# Fitting a minibinder to a prevent-host-death family protein

This site asks a binder to handle three kinds of chemistry at once: exposed nonpolar side chains, acidic groups on helices, and the polar backbone of a short strand. The target is a prevent-host-death family protein from Pseudomonadota, possibly a single domain of it, and the binder is a mostly helical chain of 63 residues.

Target sequence: METFSIRDLRDRTGDLVRGAEAGELALVAKHGRPVFLALPFDETLVREGVLAALALKLFATDVVSLGKAARIARLSQEAFITLCGTHGVAVVRYGADELQKELEDMNGVPGR

Starting binder: MKQSRKERLYNFKLLIKVIVKENDAKNEKQLVKAFKKFAKTAANKGYMEKLTEKLIKKIKKEQ

This is the structural model for those sequences.
């Protein structure tokens, strides 16, 4: 999630709009303090409504945990996982190195 | 910010529970099939298939 200053709203409007067109949530801050979120008006919002769309985007960008995202969406954690599947949002996320280390740990070999 | 190892384990346990429930998986073969179906919804989709295979092998060794 990218953070925009009040000045950025004037000077970087194109970046904000391009991010929203790409489905990216933006945070607008004043003097480093959050003021509002720019939520993309996309297929997710139209299909699921604002709370679920917001929760999916916050969860997808690691802003909130699974439990917090489910609470924002007004769903059980299990229902939220199903919603993630519908929208192609990964519930378990690894970097390439992290997955390899976890696979090695399962075999009893310390990470390399 | 990426998920911690503790968060990934927690989320993975819930994901398995959802997969088992939604696919009525009652044995290892059904679980593998169900997990492959959900692989595209998990992080690093190819890596989820590898993780599934390793978990199945570990379960077999513990029997």
């Amino acid at each position: 999630m990218e953070t925009f200053s009040i000045r950025d709203l004037r000077d970087r409007t194109g970046d904000l709009v391009r991010g929203a067109e790409a489905g990216e949530l933006a945070l607008v801050a004043k003097h480093g303090r959050p003021v509002f979120l720019a939520l993309p008006f996309d297929e997710t919002l139209v299909r699921e409504g604002v709370l679920a769309a917001l929760a999916l985007k916050l969860f997808a960008t690691d802003v909130v945990s699974l439990g917090k995202a489910a609470r924002i969406a007004r769903l059980s954690q299990e229902a939220f996982i199903t919603l993630c599947g519908t929208h192609g949002v990964a519930v378990v996320r690894y970097g390439a190195d992290e997955l390899q280390k976890e696979l090695e740990d399962m075999n009893g070999v310390p990470g390399r | 910010m990426k998920q911690s190892r503790k968060e990934r384990l927690y989320n993975f346990k819930l994901l398995i529970k959802v997969i088992v429930k939604e696919n009525d998986a009652k044995n290892e073969k059904q679980l593998v099939k169900a997990f492959k179906k959900f692989a595209k919804t998990a992080a690093n989709k190819g890596y989820m298939e590898k993780l599934t295979e390793k978990l199945i092998k570990k379960i077999k060794k513990e029997q």

All structures and binding outcomes here are computer predictions, not measurements. Each variant is made from the working design, the best so far, and compared with it.

## 1. Q3E+N44D

Both binder residues sit in loops. Gln3 hydrogen-bonds to the target backbone at Val91 and Arg93, and Asn44 does so at Tyr94. The variant is predicted to bind more weakly. The binder shifts, Glu3 rests against target Ser65, and Asp44 finds no lasting partner. The lost hydrogen bonds may be responsible, though the two replacements cannot be separated.

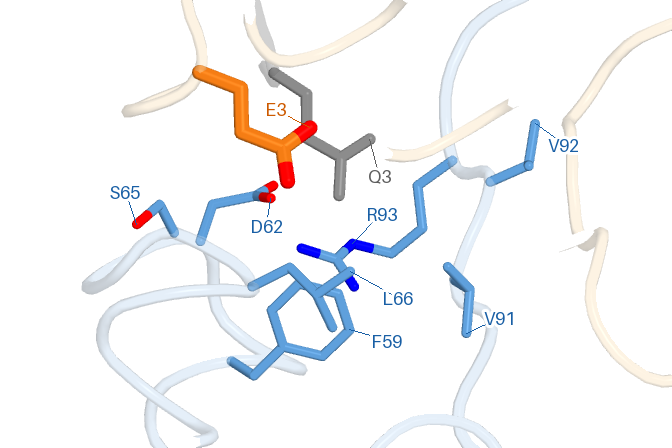
Q3E near target Val91 and Arg93, with the old side chain gray, the new one orange and target residues blue. Dashes in these pictures mark polar contacts in a single prediction; only those that persist from model to model count as bonds in the text.

## 2. K54R

Lys54, in the binder's third helix, lies against target Met106 and Asn107 and hydrogen-bonds to the latter. Predicted binding is about the same, so lysine stays. Arginine keeps the Met106 contact and the hydrogen bond, suggesting that either long, positive side chain serves.

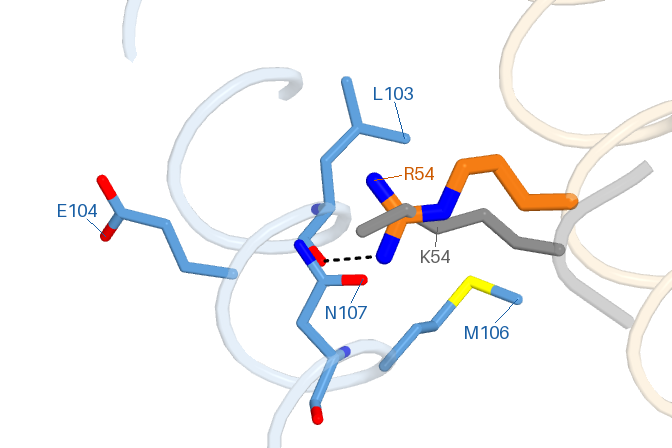
K54R beside target Met106 and Asn107.

## 3. Q3S+N11D

Gln3 is replaced along with Asn11 of the binder's first helix, which touches target Leu66. Both hydrogen-bond to the backbone of target Val91. The variant is predicted to bind far worse, and it has no reliable placement. Serine may be too short to reach, and aspartate lacks the amide's hydrogen-bond donor.

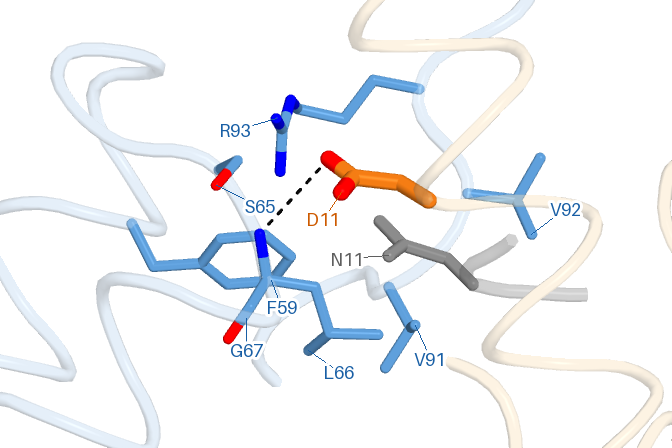
N11D near target Leu66 and Val91.

## 4. E22L+Y47R

Binder Glu22, in the first helix, hydrogen-bonds to target Thr82, while Tyr47, in the third, rests on target Leu99. Weaker binding is predicted. The pose is too uncertain to supply a reason, although leucine cannot make that hydrogen bond and arginine would bring positive charge beside a nonpolar group.

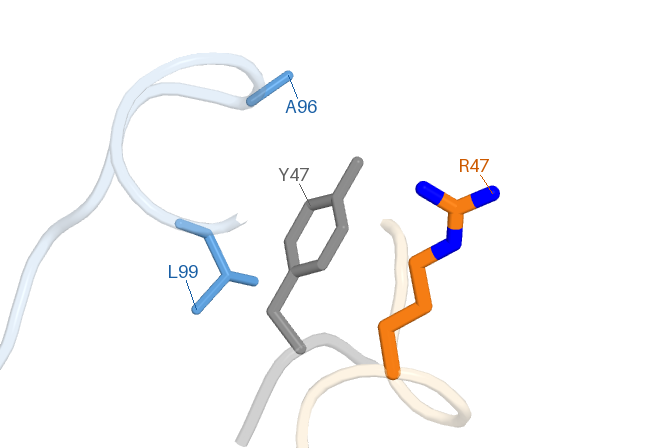
Y47R near target Ala96 and Leu99, with the variant overlaid on the earlier pose.

## 5. R5E

Arg5, early in the binder's first helix, forms salt bridges with target Glu102 and Asp105. With its charge reversed, the design is predicted to bind worse. Glu5 sits close to target Glu102, so attraction has probably given way to repulsion.

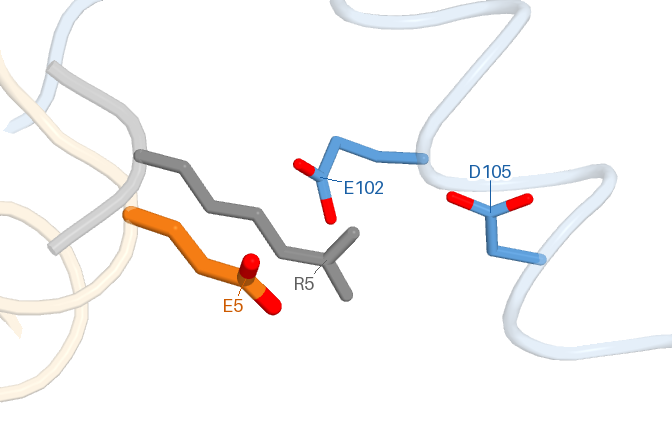
R5E beside target Glu102 and Asp105.

## 6. A42L

Binder Ala42, in a loop, only grazes target Ala90 and Val91. The prediction is essentially unchanged, and alanine is retained. Leucine makes no persistent contact, so its extra nonpolar surface apparently goes unused.

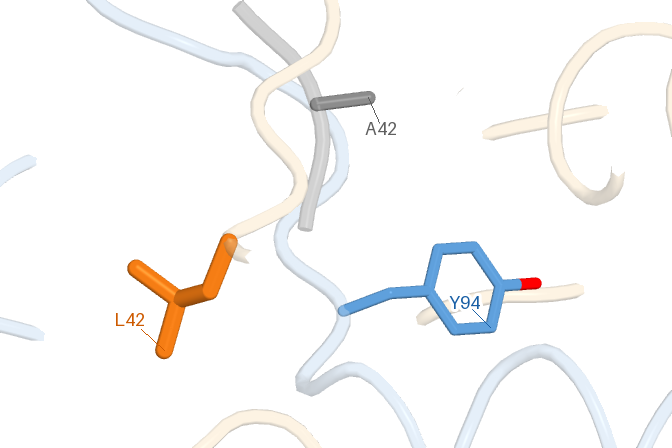
A42L near target Tyr94, with the old binder overlaid on the new pose.

## 7. K2H+L51G+K54R

The binder's loop residue Lys2 brushes target Asp62 and Glu98. In its third helix, Leu51 meets target Leu103 and Met106, and Lys54 meets target Met106 and Asn107. This combination is predicted to bind more weakly, with no dependable pose. Since K54R alone is neutral, glycine is a plausible culprit: it removes a packing side chain and tends to destabilize helices. K2H may also contribute.

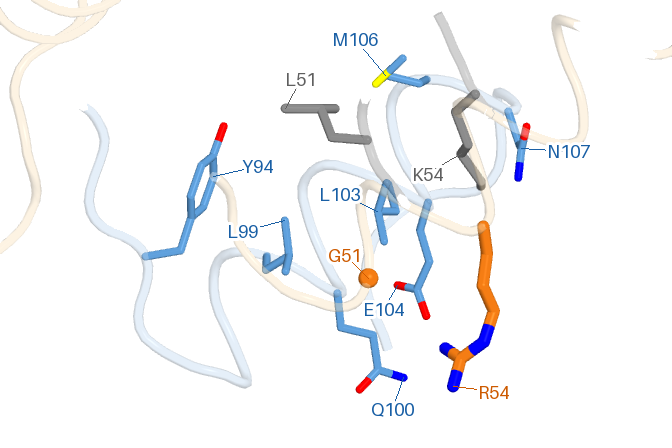
L51G and K54R near target Leu103, Met106 and Asn107, with the variant overlaid on the earlier pose.

## 8. Y47E+K60L

Both positions belong to the binder's third helix, where Tyr47 touches target Leu99 and Lys60 has no regular partner. The variant is predicted to bind more tightly and becomes the working design. Glu47 lies against target Leu99 and Leu103, while Leu60 stays out of steady contact. Elsewhere, binder Phe38 reaches target Gly85, and binder Thr41 hydrogen-bonds to the backbone of target Tyr94. The gain may come from this broader fit, but neither replacement can be credited alone.

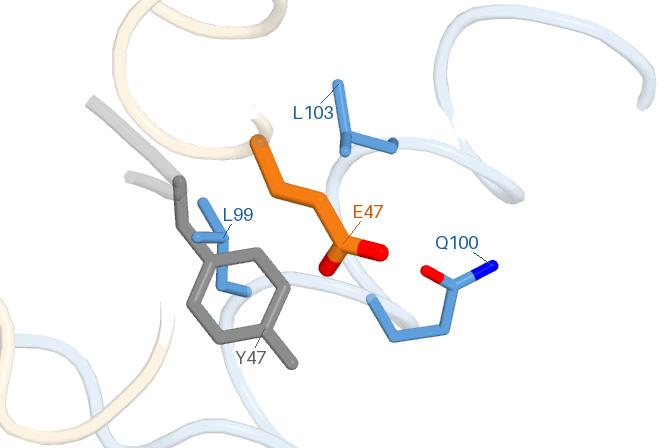
Y47E near target Leu99 and Leu103, with the old binder overlaid on the new pose.

## 9. K2S+A39V+K40A

Binder Lys2 skims target Asp62. In the binder's strand, Ala39 has no stable contact and Lys40 leans on target Ala90. The variant is predicted to bind better, and all three replacements are carried forward.

In a shifted pose, Val39 meets target Val92, while Ala40 touches target Arg93 and pairs its backbone with that of target Val92. Ser2 has no steady partner. Binder Gln3 loses its backbone hydrogen bonds, but binder Phe12 reaches target Leu99 and Met106. Valine favors strand geometry, so better pairing between strands is a reasonable explanation for the joint effect.

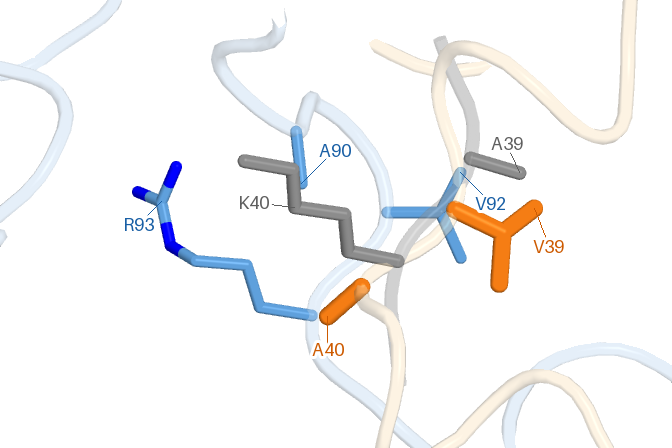
K40A and A39V near target Ala90, Val92 and Arg93, with the old binder overlaid on the new pose.

## 10. R8F+Y10M+L15F

Along the binder's first helix, Arg8 touches target Tyr94 and forms a salt bridge with target Glu102, Tyr10 hydrogen-bonds to target Gln77, and Leu15 contacts target Val91. Much weaker binding is predicted, and no trustworthy pose emerges. Losing the polar interactions could explain this, as could crowding by the new rings.

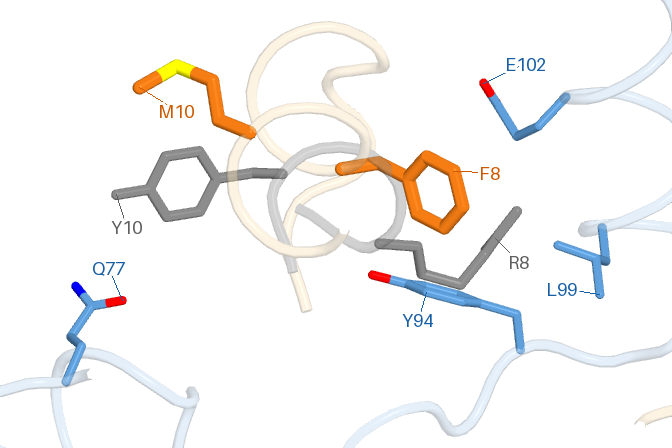
R8F and Y10M with target Gln77, Tyr94 and Glu102.

## 11. E7K+Y10F

In the same helix, Glu7 lightly touches target Ser65 and Leu66, and Tyr10 both packs against and hydrogen-bonds to target Gln77. The variant is predicted to bind worse. Lys7 gains a salt bridge with target Asp62, but Phe10 keeps only the packing, and a shift brings binder Arg5 near target Lys101. The missing hydroxyl and the adjacent positive charges may outweigh the new bridge.

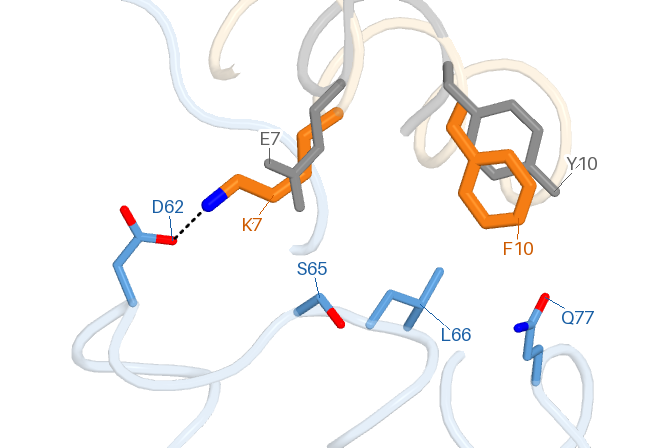
E7K and Y10F with target Asp62, Ser65 and Gln77.

## 12. N11L+K17N

Binder Asn11 touches target Leu66, and Lys17, farther along the first helix, forms a salt bridge with target Glu78. This design is predicted to bind much more weakly. The binder moves, Leu11 contacts target Leu66, Val91 and Val92, and Asn17 scarcely reaches target Glu78. Added nonpolar contact apparently cannot make up for losing the salt bridge, the amide at position 11, or both.

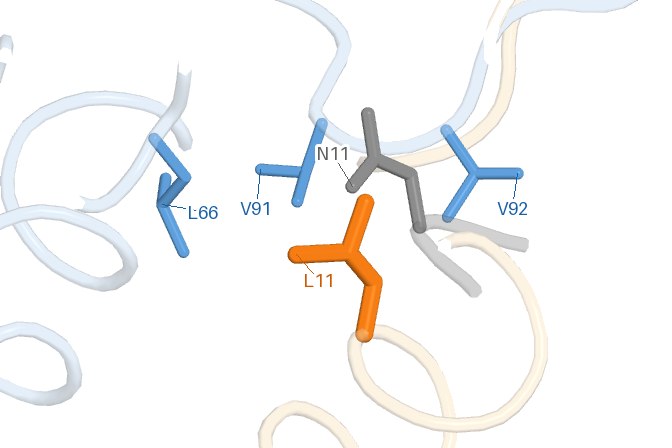
N11L among target Leu66, Val91 and Val92.

## 13. L15T+E22R+F38M

Binder Leu15 contacts target Val91, and binder Glu22 hydrogen-bonds to target Thr82. Phe38, in the binder's second helix, covers target Ile81, Gly85 and Val91 and makes backbone hydrogen bonds with target Val91 and Val92. Predicted binding is far worse, and the placement is unresolved. Two of the replacements alter the nonpolar cover around target Val91, a possible cause alongside the charge reversal.

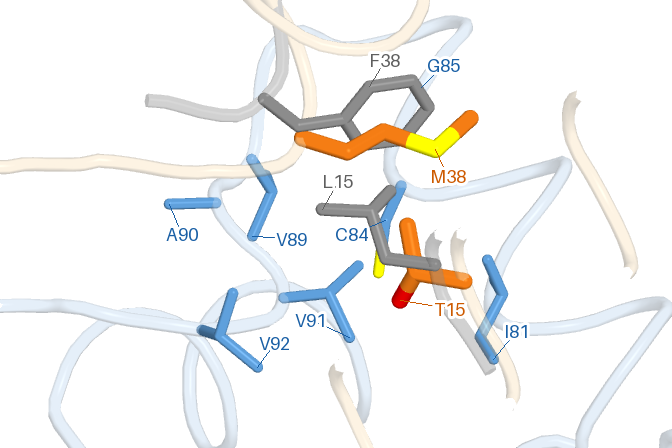
F38M and L15T near target Ile81, Gly85 and Val91.

## 14. R5M+R8L+L51M

Binder Arg5 and Arg8 form salt bridges with target Asp105 and Glu102, respectively. Binder Leu51 sits among target Ala96, Leu99, Gln100 and Leu103. The variant is predicted to bind far more weakly. Met51 keeps most of that packing, Met5 touches target Glu98 and Glu102, and Leu8 stays on target Tyr94. Both salt bridges are gone, which seems the likeliest cost.

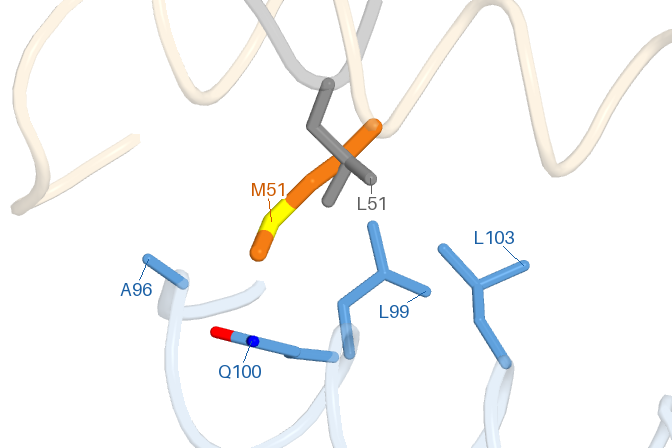
L51M among target Ala96, Leu99, Gln100 and Leu103.

## 15. R8Q+L9I+F38L

Binder Arg8 pairs with target Glu102, its neighbor Leu9 touches target Glu102 and Asp105, and binder Phe38 covers target Ile81, Gly85 and Val91. Much worse binding is predicted. Gln8 contacts target Tyr94 without a salt bridge, and Ile9 retains only target Glu102. Leu38 occupies the same patch but loses the backbone bond to target Val92. The lost charge may matter again, though it is not isolated.

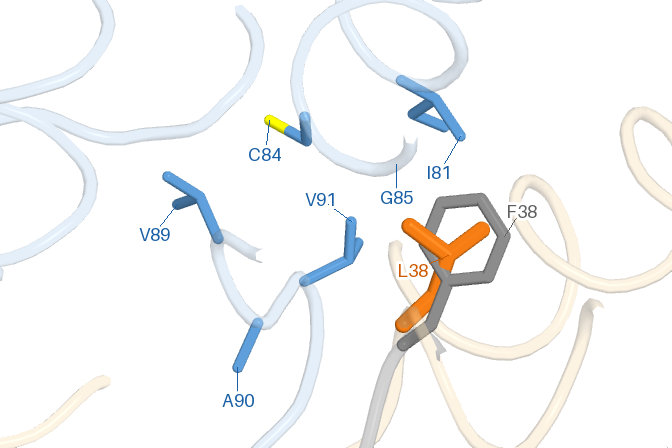
F38L near target Ile81, Cys84, Gly85 and Val91.

## 16. K17S+L51Q

Binder Lys17 pairs with target Glu78, and binder Leu51 fills the patch around target Leu99 and Leu103. The variant is predicted to bind more weakly. Ser17 has no lasting contact, and Gln51 holds only target Leu103. Binder Gln3 regains its backbone hydrogen bonds, but these seemingly do not offset the lost salt bridge and packing.

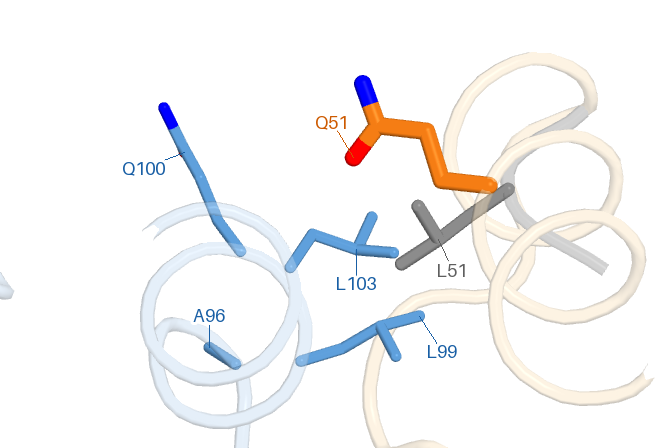
L51Q near target Ala96, Leu99 and Leu103.

## 17. F12I

Phe12, in the binder's first helix, lies against target Leu99, Leu103 and Met106. With isoleucine there, the binder is predicted to bind more tightly, and this becomes the working design. The pose shifts and Ile12 settles on target Val92. Binder Gln3 again hydrogen-bonds to the backbone of target Val91 and Arg93, while binder Leu9, Leu15 and Glu22 give up some packing. The smaller, branched side chain may let the helix sit better against the target's strand.

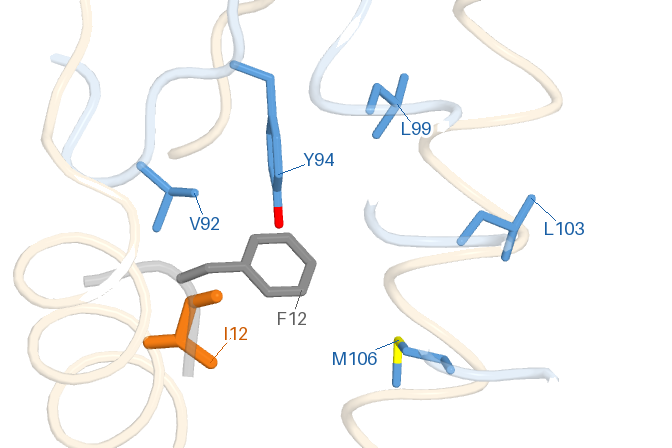
F12I with target Val92, Leu99, Leu103 and Met106.

## 18. M1S+A42N+K54R

The binder's terminal Met1 grazes target Thr61 and Asp62. Binder Ala42 now makes a backbone hydrogen bond with target Tyr94 and touches target Gly95, and binder Lys54 rests on target Leu103. The variant is predicted to bind worse. All three new residues make only glancing contact, and position 42 loses its backbone bond. That loss may be the cause, since the neutral A42L was tried before this bond had formed.

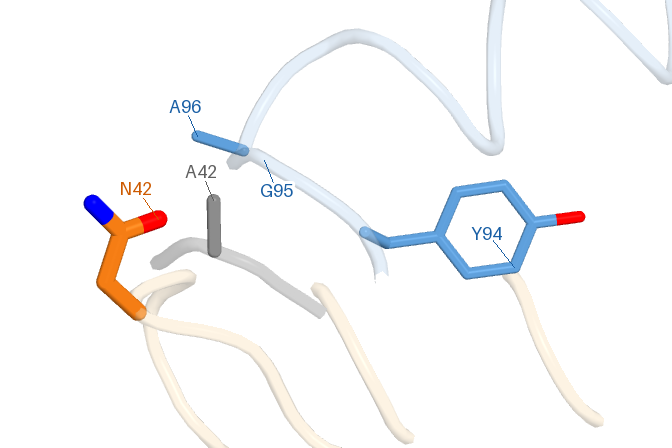
A42N near target Tyr94, Gly95 and Ala96.

## The final design and what the target favors

The best design is variant 17, which carries K2S+F12I+A39V+K40A+Y47E+K60L. It is predicted to bind far more tightly than the starting binder, and its interface is modelled with confidence.

Final binder: MSQSRKERLYNIKLLIKVIVKENDAKNEKQLVKAFKKFVATAANKGEMEKLTEKLIKKILKEQ

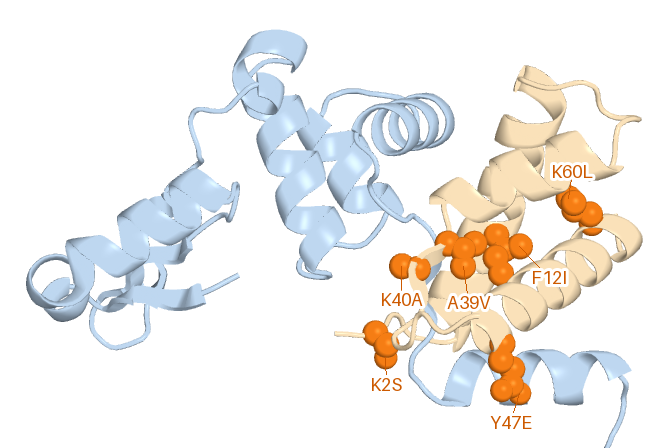
The final complex, with the target pale blue, the binder pale orange and side chains that differ from the start as orange spheres.

The predictions favor a binder that hydrogen-bonds along the target backbone from Val91 to Tyr94. The binder's Gln3 and Asn11 do this with amide side chains, and its Phe38, Ala40 and Ala42 with their backbones. Compact nonpolar residues suit the surroundings: alanine at binder positions 40 and 42, valine at 39 and isoleucine at 12. Of the retained replacements, only F12I is tested alone.

The target's acidic groups favor positive partners, with binder Arg5 facing Glu102, Arg8 facing Glu98, and Lys17 and Lys21 facing Glu78. Binder Tyr10 and Glu22 add hydrogen bonds to target Gln77 and Thr82. Nonpolar cover comes from binder Phe38 over target Ile81, Cys84 and Gly85, and from binder Met48, Leu51, Leu55 and Ile59 along target Leu99, Leu103 and Met106.

The predictions disfavor a negative charge at binder position 5. With less certainty, because the replacements came in groups, they also disfavor acids at binder positions 3 and 11, loss of positive charge at 8 or 17, loss of the hydroxyl at 10, and replacement of Phe38 or Leu51. Extra nonpolar contact appears to be a poor substitute for these well-placed polar groups.